Mutating a minibinder against a putative nucleotidyltransferase

The target is a putative bacterial nucleotidyltransferase: MFGLKPAHIDAINQCFAHYPAIERVVVYGSRAKGNYRPGSDIDLTIVDNGLSFGELMRLENELDDLLLPYKIDLSLKRQISNPDLLAHIERVGQLFYDQEKWLDKASKN

The starting minibinder is: NRRRRRRHILLAFHGFLRRLRKQRAFNPDEDGEPSPAESLALIASMNEAERAAFRQHMSEAIKVA

Backbone model:
């Protein structure tokens, strides 16, 4: 839930589903910790299997085009080198998107 | 359209600065974009490798916009 409307979560995850290289997306920061405010960022990091830089930018544009009332801060986990950030993600990170579960859900409809 | 393209290019620019800030000094309570003053400081302080990454990032952003 993360303090987000279910329809907004679904819209975001539908964008991720356009990119087979995205295996999982993890939410961290205040929305994962539970101390968020209504206007807090959505801090997301992608666990991927070879998502290209061009694909990442197209994805960011697609998310922006949703015109949701949230700022989405998106990163590739494989490109994070700050050890404090990696430790934070490890401690508080929660699954936001799982490709296998998403495709399984879609196949039952 | 030109307005949507401009918005996406600005998104890429601000996105790069946000990520640079996190790479240098992650603060779990920090939200939002760098302030204008902070953005100028980040830009002024980029080393050669960071400037090369920035140019590549913006070149790709323009290409996909």
């Amino acid at each position: 839930m993360f303090g987000l409307k279910p329809a907004h979560i679904d819209a975001i995850n539908q964008c991720f589903a356009h990119y087979p290289a995205i295996e999982r997306v993890v939410v961290y920061g205040s929305r994962a910790k539970g101390n968020y405010r209504p206007g807090s960022d959505i801090d997301l990091t992608i666990v991927d299997n070879g998502l290209s830089f061009g694909e990442l930018m197209r994805l960011e544009n697609e998310l922006d085009d949703l015109l949701l009332p949230y700022k989405i801060d998106l990163s590739l986990k494989r490109q994070i080198s700050n050890p404090d950030l990696l430790a934070h993600i490890e401690r508080v990170g929660q699954l936001f998107y799982d490709q296998e579960k998403w495709l399984d859900k879609a196949s039952k409809n | 359209n030109r307005r949507r393209r401009r918005r996406h290019i600005l998104l890429a620019f601000h996105g790069f600065l946000r990520r640079l800030r996190k790479q240098r000094a992650f603060n779990p309570d920090e939200d939002g974009e760098p302030s204008p003053a902070e953005s100028l400081a980040l830009i002024a302080s980029m080393n050669e490798a960071e400037r090369a990454a920035f140019r590549q990032h913006m070149s790709e952003a323009i290409k996909v916009a």

Every structure and binding effect described here is predicted by computation rather than measured.

Problem: Step 1 makes the binder mutations F13L, H57Q and V64A. F13, in helix 1, has no lasting target contact; in helix 3, H57 rests on target F53 and M57, and V64 on target M57 and R58. What's the binding verdict?

Solution: Indifferent, with no real change predicted, so the starting sequence remains the working design. Q57 keeps only target F53, while A64 retains both partners and adds a backbone hydrogen bond to target N61. Loss and gain may cancel.

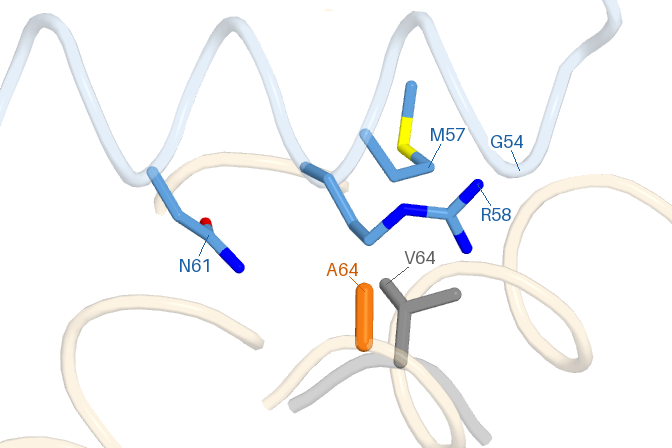
V64A beside target G54, M57, R58 and N61, with the old side chain gray, the new one orange and target residues blue. Here and below, any dashes link polar atoms that lie close in one sampled model; the text follows the consensus of the predictions, so the two can differ.

Problem: Step 2 tries H8Q, R18Y and F26K. In helix 1, H8 touches target N61 and hydrogen-bonds to target D65, and R18 forms a salt bridge with target D73. Loop residue F26 lies against target L85 and H88. Good or bad for binding?

Solution: Very bad, by prediction, and the variant is dropped. It cannot be placed reliably on the target, so lost charge pairing and aromatic packing are only possible causes.

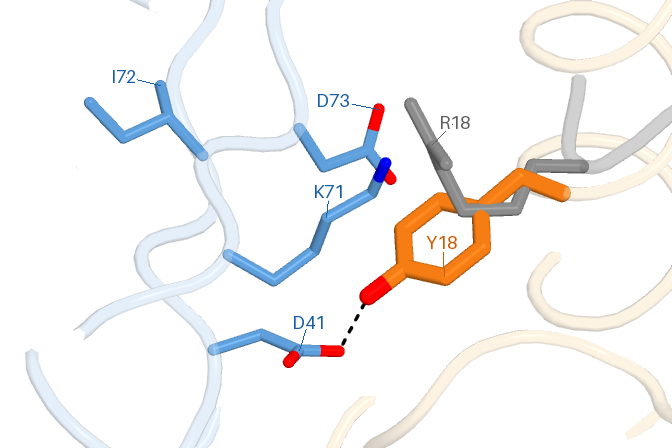
R18Y near target D41, K71, I72 and D73.

Problem: Step 3 makes H8R alone, replacing the histidine that meets target N61 and D65. Would this variant outcompete the working design?

Solution: Yes, it is predicted to, and H8R is kept. R8 still touches target N61 and now forms a salt bridge with target D65, while binder R18 gains contact with target K71. A full positive charge probably suits the aspartate better than a mostly neutral histidine.

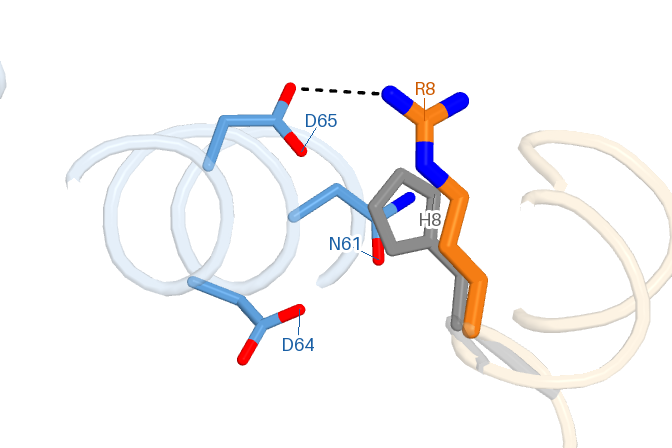
H8R with target N61, D64 and D65.

Problem: Step 4 combines K22N, R24E, F26T and E33K. In helix 1, K22 bonds to target Y28, D43 and D73, and R24 grazes target N82. In the loop, F26 meets target L85 and H88, and E33 pairs with target K71. Is binding compromised?

Solution: Yes, severely in the prediction, so nothing is kept. No dependable bound arrangement emerges, though removing the lysine from two aspartates is a plausible contributor.

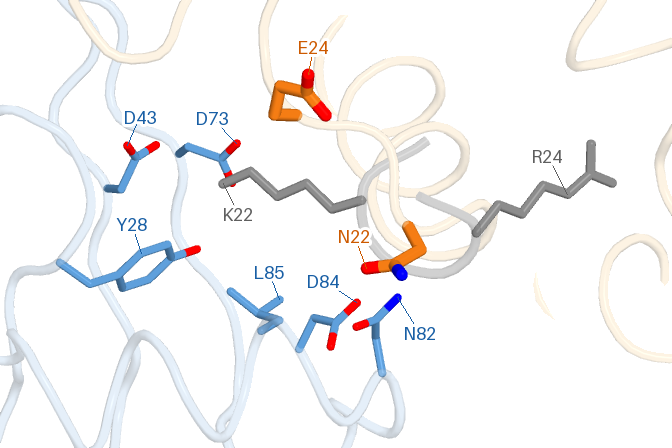
K22N and R24E, overlaid on the earlier design's pose, with target Y28, D43, D73, N82, D84 and L85.

Problem: Step 5 tries R18E, R24S and D29N. R18 pairs with target D73 beside target K71, R24 skims target N82, and loop residue D29 pairs with target K33. Does this strengthen or weaken the complex?

Solution: It weakens the modelled complex and is set aside. E18 pairs with target K71, which loses its bridge to binder E33, and sits near target D41 and D73, where repulsion is likely. N29 holds target K33 by only a hydrogen bond, and S24 stays peripheral.

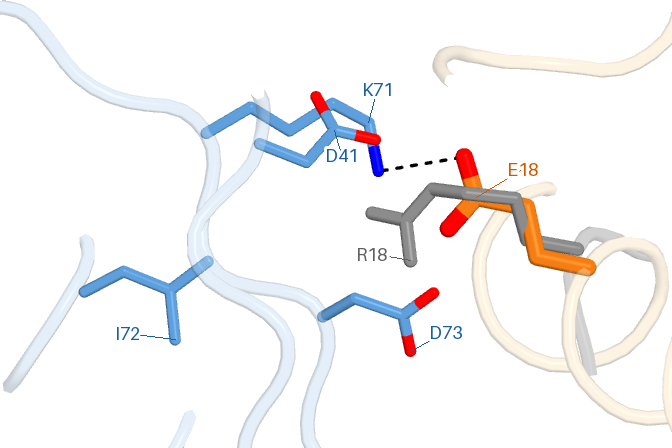
R18E among target D41, K71, I72 and D73.

Problem: Step 6 makes R8H, F26L, D31P and E33A. R8 pairs with target D65. Along the loop, F26 touches target L85 and H88, D31 hydrogen-bonds to target S40 and D41, and E33 pairs with target K71. What's the verdict?

Solution: Unfavorable, with much weaker binding expected, and the working design stands. The variant finds no trustworthy placement. It undoes the gain of step 3, and proline may also distort the loop.

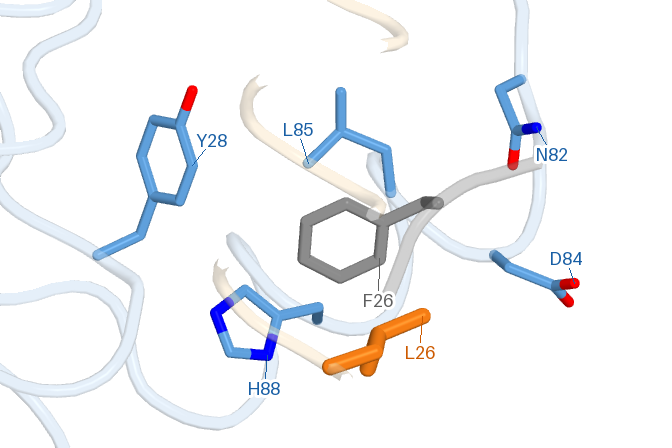
F26L, superimposed on the earlier design's pose, with target Y28, N82, D84, L85 and H88.

Problem: Step 7 introduces Q23N, P28E, A53K and H57E. Q23, in helix 1, hydrogen-bonds to target Q79, S81 and N82, and loop residue P28 brushes target residues including K33 and H88. In helix 3, A53 has no steady partner and H57 rests on target F53 and M57. Good or bad for binding?

Solution: Good, the prediction says, and all four carry forward. N23 adds hydrogen bonds to target S81 and the backbone of target N82. E28 bridges target K33 and R91 and leans on target H88. K53 hydrogen-bonds to target Q79, and E57 keeps target F53. The added polar contacts probably help, but no single mutation can be credited.

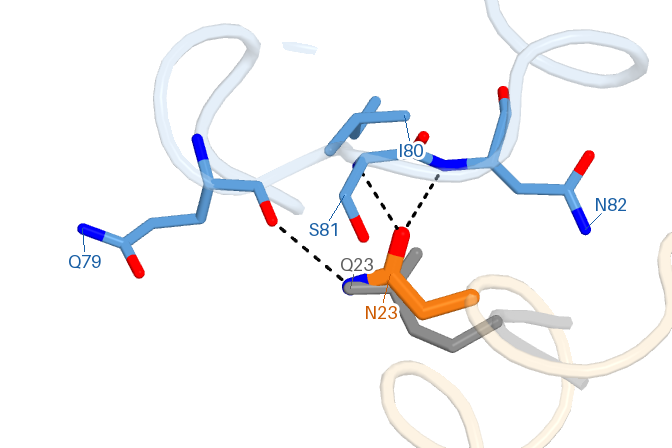
Q23N alongside target Q79, I80, S81 and N82.

Problem: Step 8 tries R7K, L11I, R24F and V64T. In helix 1, R7 pairs with target D64, L11 rests on that same aspartate, and R24 grazes target N82. V64 sits on target M57 and R58. Would this variant outcompete the working design?

Solution: No, it is predicted to lose badly and is discarded. K7, I11 and F24 keep similar contacts, but T64 hardly reaches the target and binder R8 loses its bridge to target D65. Those losses may account for the drop.

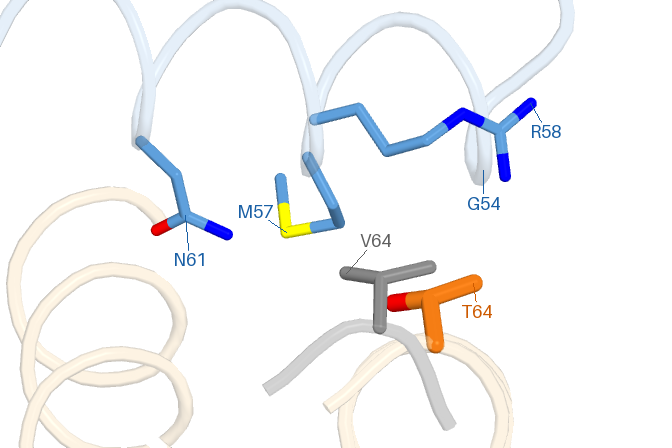
V64T with target G54, M57, R58 and N61.

Problem: Step 9 makes N23Q, F54L and A65L. N23 hydrogen-bonds to the backbone of target Q79, S81 and N82, while F54 in helix 3 and the terminal A65 lack stable target contacts. Does this compromise binding?

Solution: Yes, predicted binding suffers, so none is adopted. Q23 loses the bonds to the backbone of target Q79 and N82, and neither leucine engages the target. The longer amide may fit less well, though the leucines could affect the binder's fold.

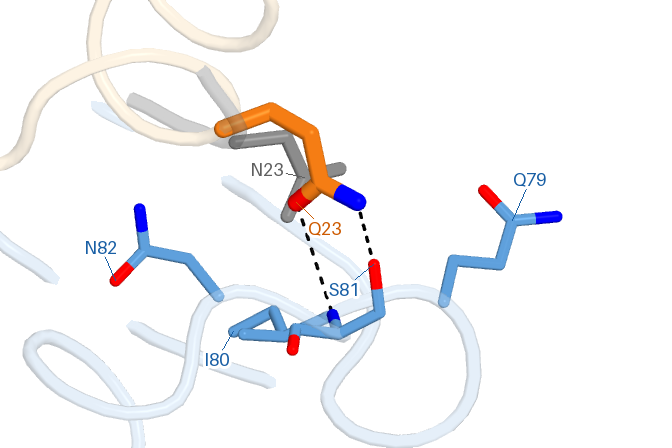
N23Q beside target Q79, I80, S81 and N82.

Problem: Step 10 combines L11R, H14R, G32E and V64A. L11 touches target D64, H14 in helix 1 has no regular partner, the loop backbone at G32 bonds to target D41, and V64 meets target M57 and R58. Is the complex strengthened or weakened?

Solution: Weakened, as computed, and the working design is unchanged. R11 gains a bridge to target D64, R14 stays unengaged, and A64 trades target R58 for target N61. E32 loses the backbone bond, perhaps because the loop needs glycine's flexibility there.

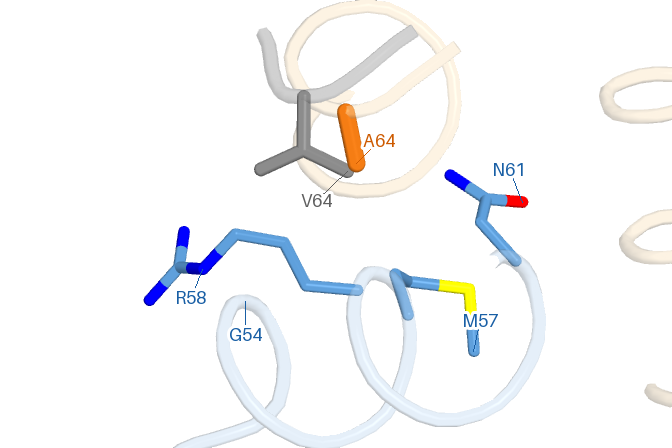
V64A near target G54, M57, R58 and N61.

Problem: Step 11 tries R18N, K22T, N23Q and E28W. R18 pairs with target D73, K22 with target D43 and D73, and E28 with target K33 and R91; N23 bonds to target Q79, S81 and N82. What's the binding verdict?

Solution: Strongly unfavorable in the prediction, so the set is rejected. N18 hydrogen-bonds to target D73, T22 scarcely touches anything, Q23 keeps some bonds, and W28 lies on target D84, L85 and H88. Binder F26 loses its packing. The new contacts apparently cannot replace that and the missing salt bridges.

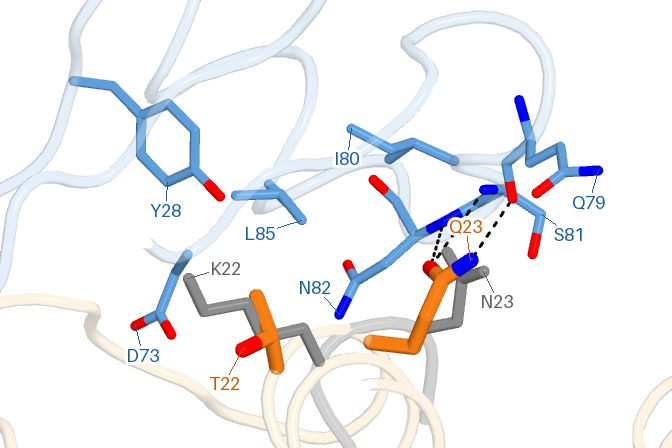
N23Q and K22T with target Y28, D73, Q79, I80, S81, N82 and L85.

Problem: Step 12 makes R7Y, K22R and Q56M. R7 pairs with target D64, K22 contacts target Y28, D43, D73 and L85, and Q56 in helix 3 rests on target F53. Good or bad for binding?

Solution: Bad, as modelled, and none is retained. Y7 meets target D64 without a salt bridge, R22 keeps the polar bonds but loses target L85, and M56 stays on target F53. Binder R19 also loses its bond to the backbone of target L74. Lost charge at 7 or extra bulk at 22 could be responsible.

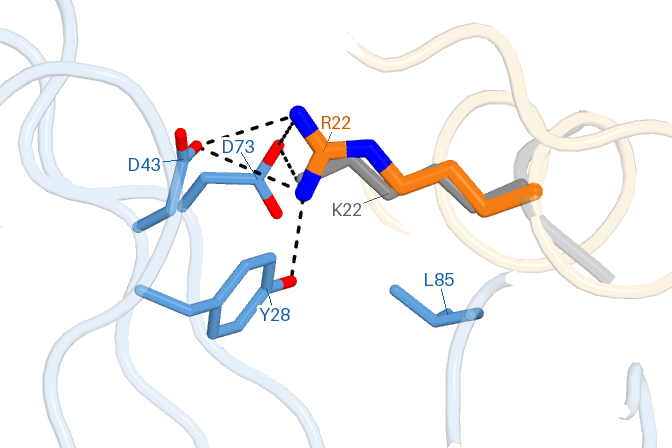
K22R among target Y28, D43, D73 and L85.

Problem: Step 13 makes L42I in helix 2, where the leucine has no persistent target contact. Would this variant outcompete the working design?

Solution: Probably not; they are predicted to be evenly matched, and L42 stays. I42 is also away from the target, which likely explains the tolerance.

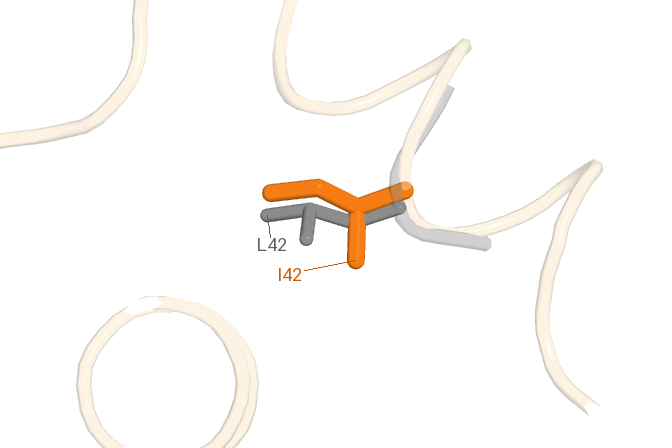
L42I, with no target residue close enough to draw.

Problem: Step 14 makes E33K alone. In the working design, this loop glutamate only brushes target K71. Does the mutation compromise binding?

Solution: No, predicted binding is intact but no better, so E33 remains. Binder K33 has no steady partner, suggesting that this position contributes little here.

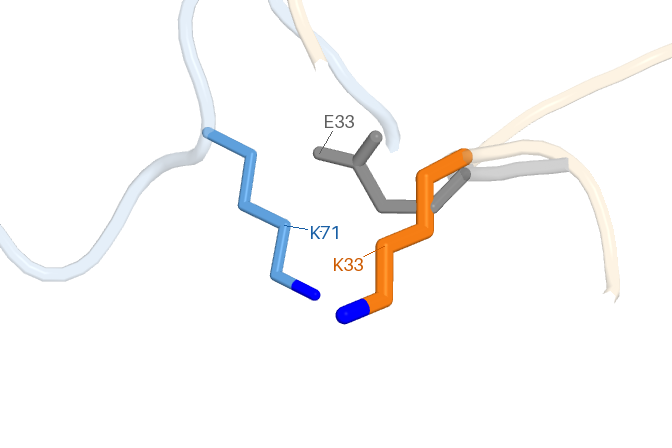
E33K beside target K71.

Problem: Step 15 combines G15R, A25E and V64A. G15 in helix 1 has no lasting contact, loop residue A25 skims target N82, and V64 lies on target M57 and R58. Does this strengthen or weaken the complex?

Solution: It strengthens the predicted complex, and all three are kept. R15 lies against target E60, E25 remains marginal, and A64 keeps its packing while its backbone bonds to target N61. Binder L11 leaves target D64. Arginine plausibly suits this acidic surface, but its share is not isolated, and earlier sets containing V64A bring no gain.

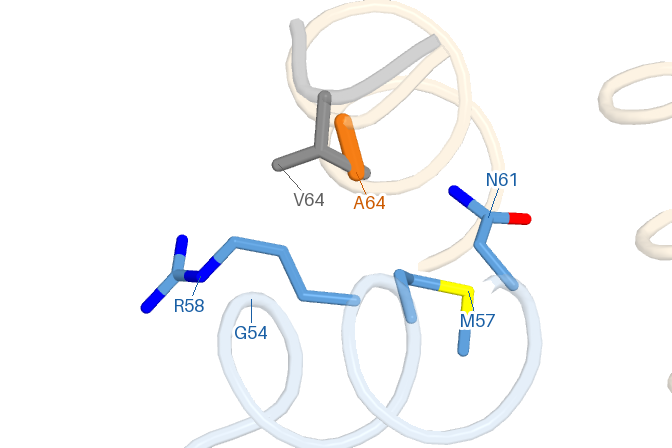
V64A alongside target G54, M57, R58 and N61.

Problem: Step 16 tries R15K, K22N, G32Y and E57M. R15 touches target E60, K22 bonds to target Y28, D43 and D73, G32 bonds to target D41, and E57 rests on target F53. What's the verdict?

Solution: Unfavorable, with far weaker binding predicted, and the set is dropped. K15 bridges target E60 and D64, and binder M57 meets target M57. However, N22 loses the lysine's bonds, Y32 and binder D31 lose their hold on target D41, and binder R7 loses its bridge. These losses seem to outweigh the gains.

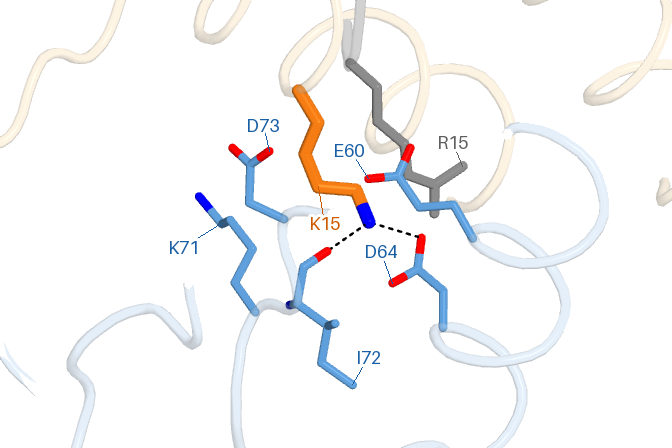
R15K with target E60, D64, K71, I72 and D73.

The best design comes from step 15 and is predicted to bind far better than the start. It carries H8R, G15R, Q23N, A25E, P28E, A53K, H57E and V64A: NRRRRRRRILLAFHRFLRRLRKNREFNEDEDGEPSPAESLALIASMNEAERAKFRQEMSEAIKAA

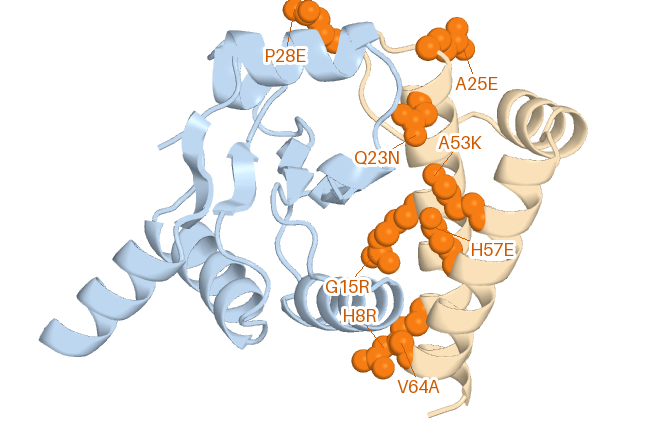
The whole final complex, with the target pale blue, the binder pale orange and side chains that differ from the start as orange spheres.

The predictions favor a positively charged face on binder helix 1: R7 and R8 for target D64 and D65, R15 and R19 for target E60, R18 for target D73, and K22 for target Y28, D43 and D73. Only the benefit of R8 is shown by a lone mutation. A short amide at binder position 23 appears to suit the target backbone from Q79 to N82.

In the binder's loop, they favor aromatic F26 against target L85 and H88, acids at 28 and 29 facing target K33, with E28 also reaching target R91, and glycine at 32 beside target D41. Helix 3 covers target F53, M57 and R58, and a small alanine suffices at binder position 64.

The changes to avoid are an acid at binder position 18, removal of positive charge from helix 1's contact face, and replacement of K22, F26 or G32. Every variant with such a change is predicted to bind less well, although each also carries other mutations.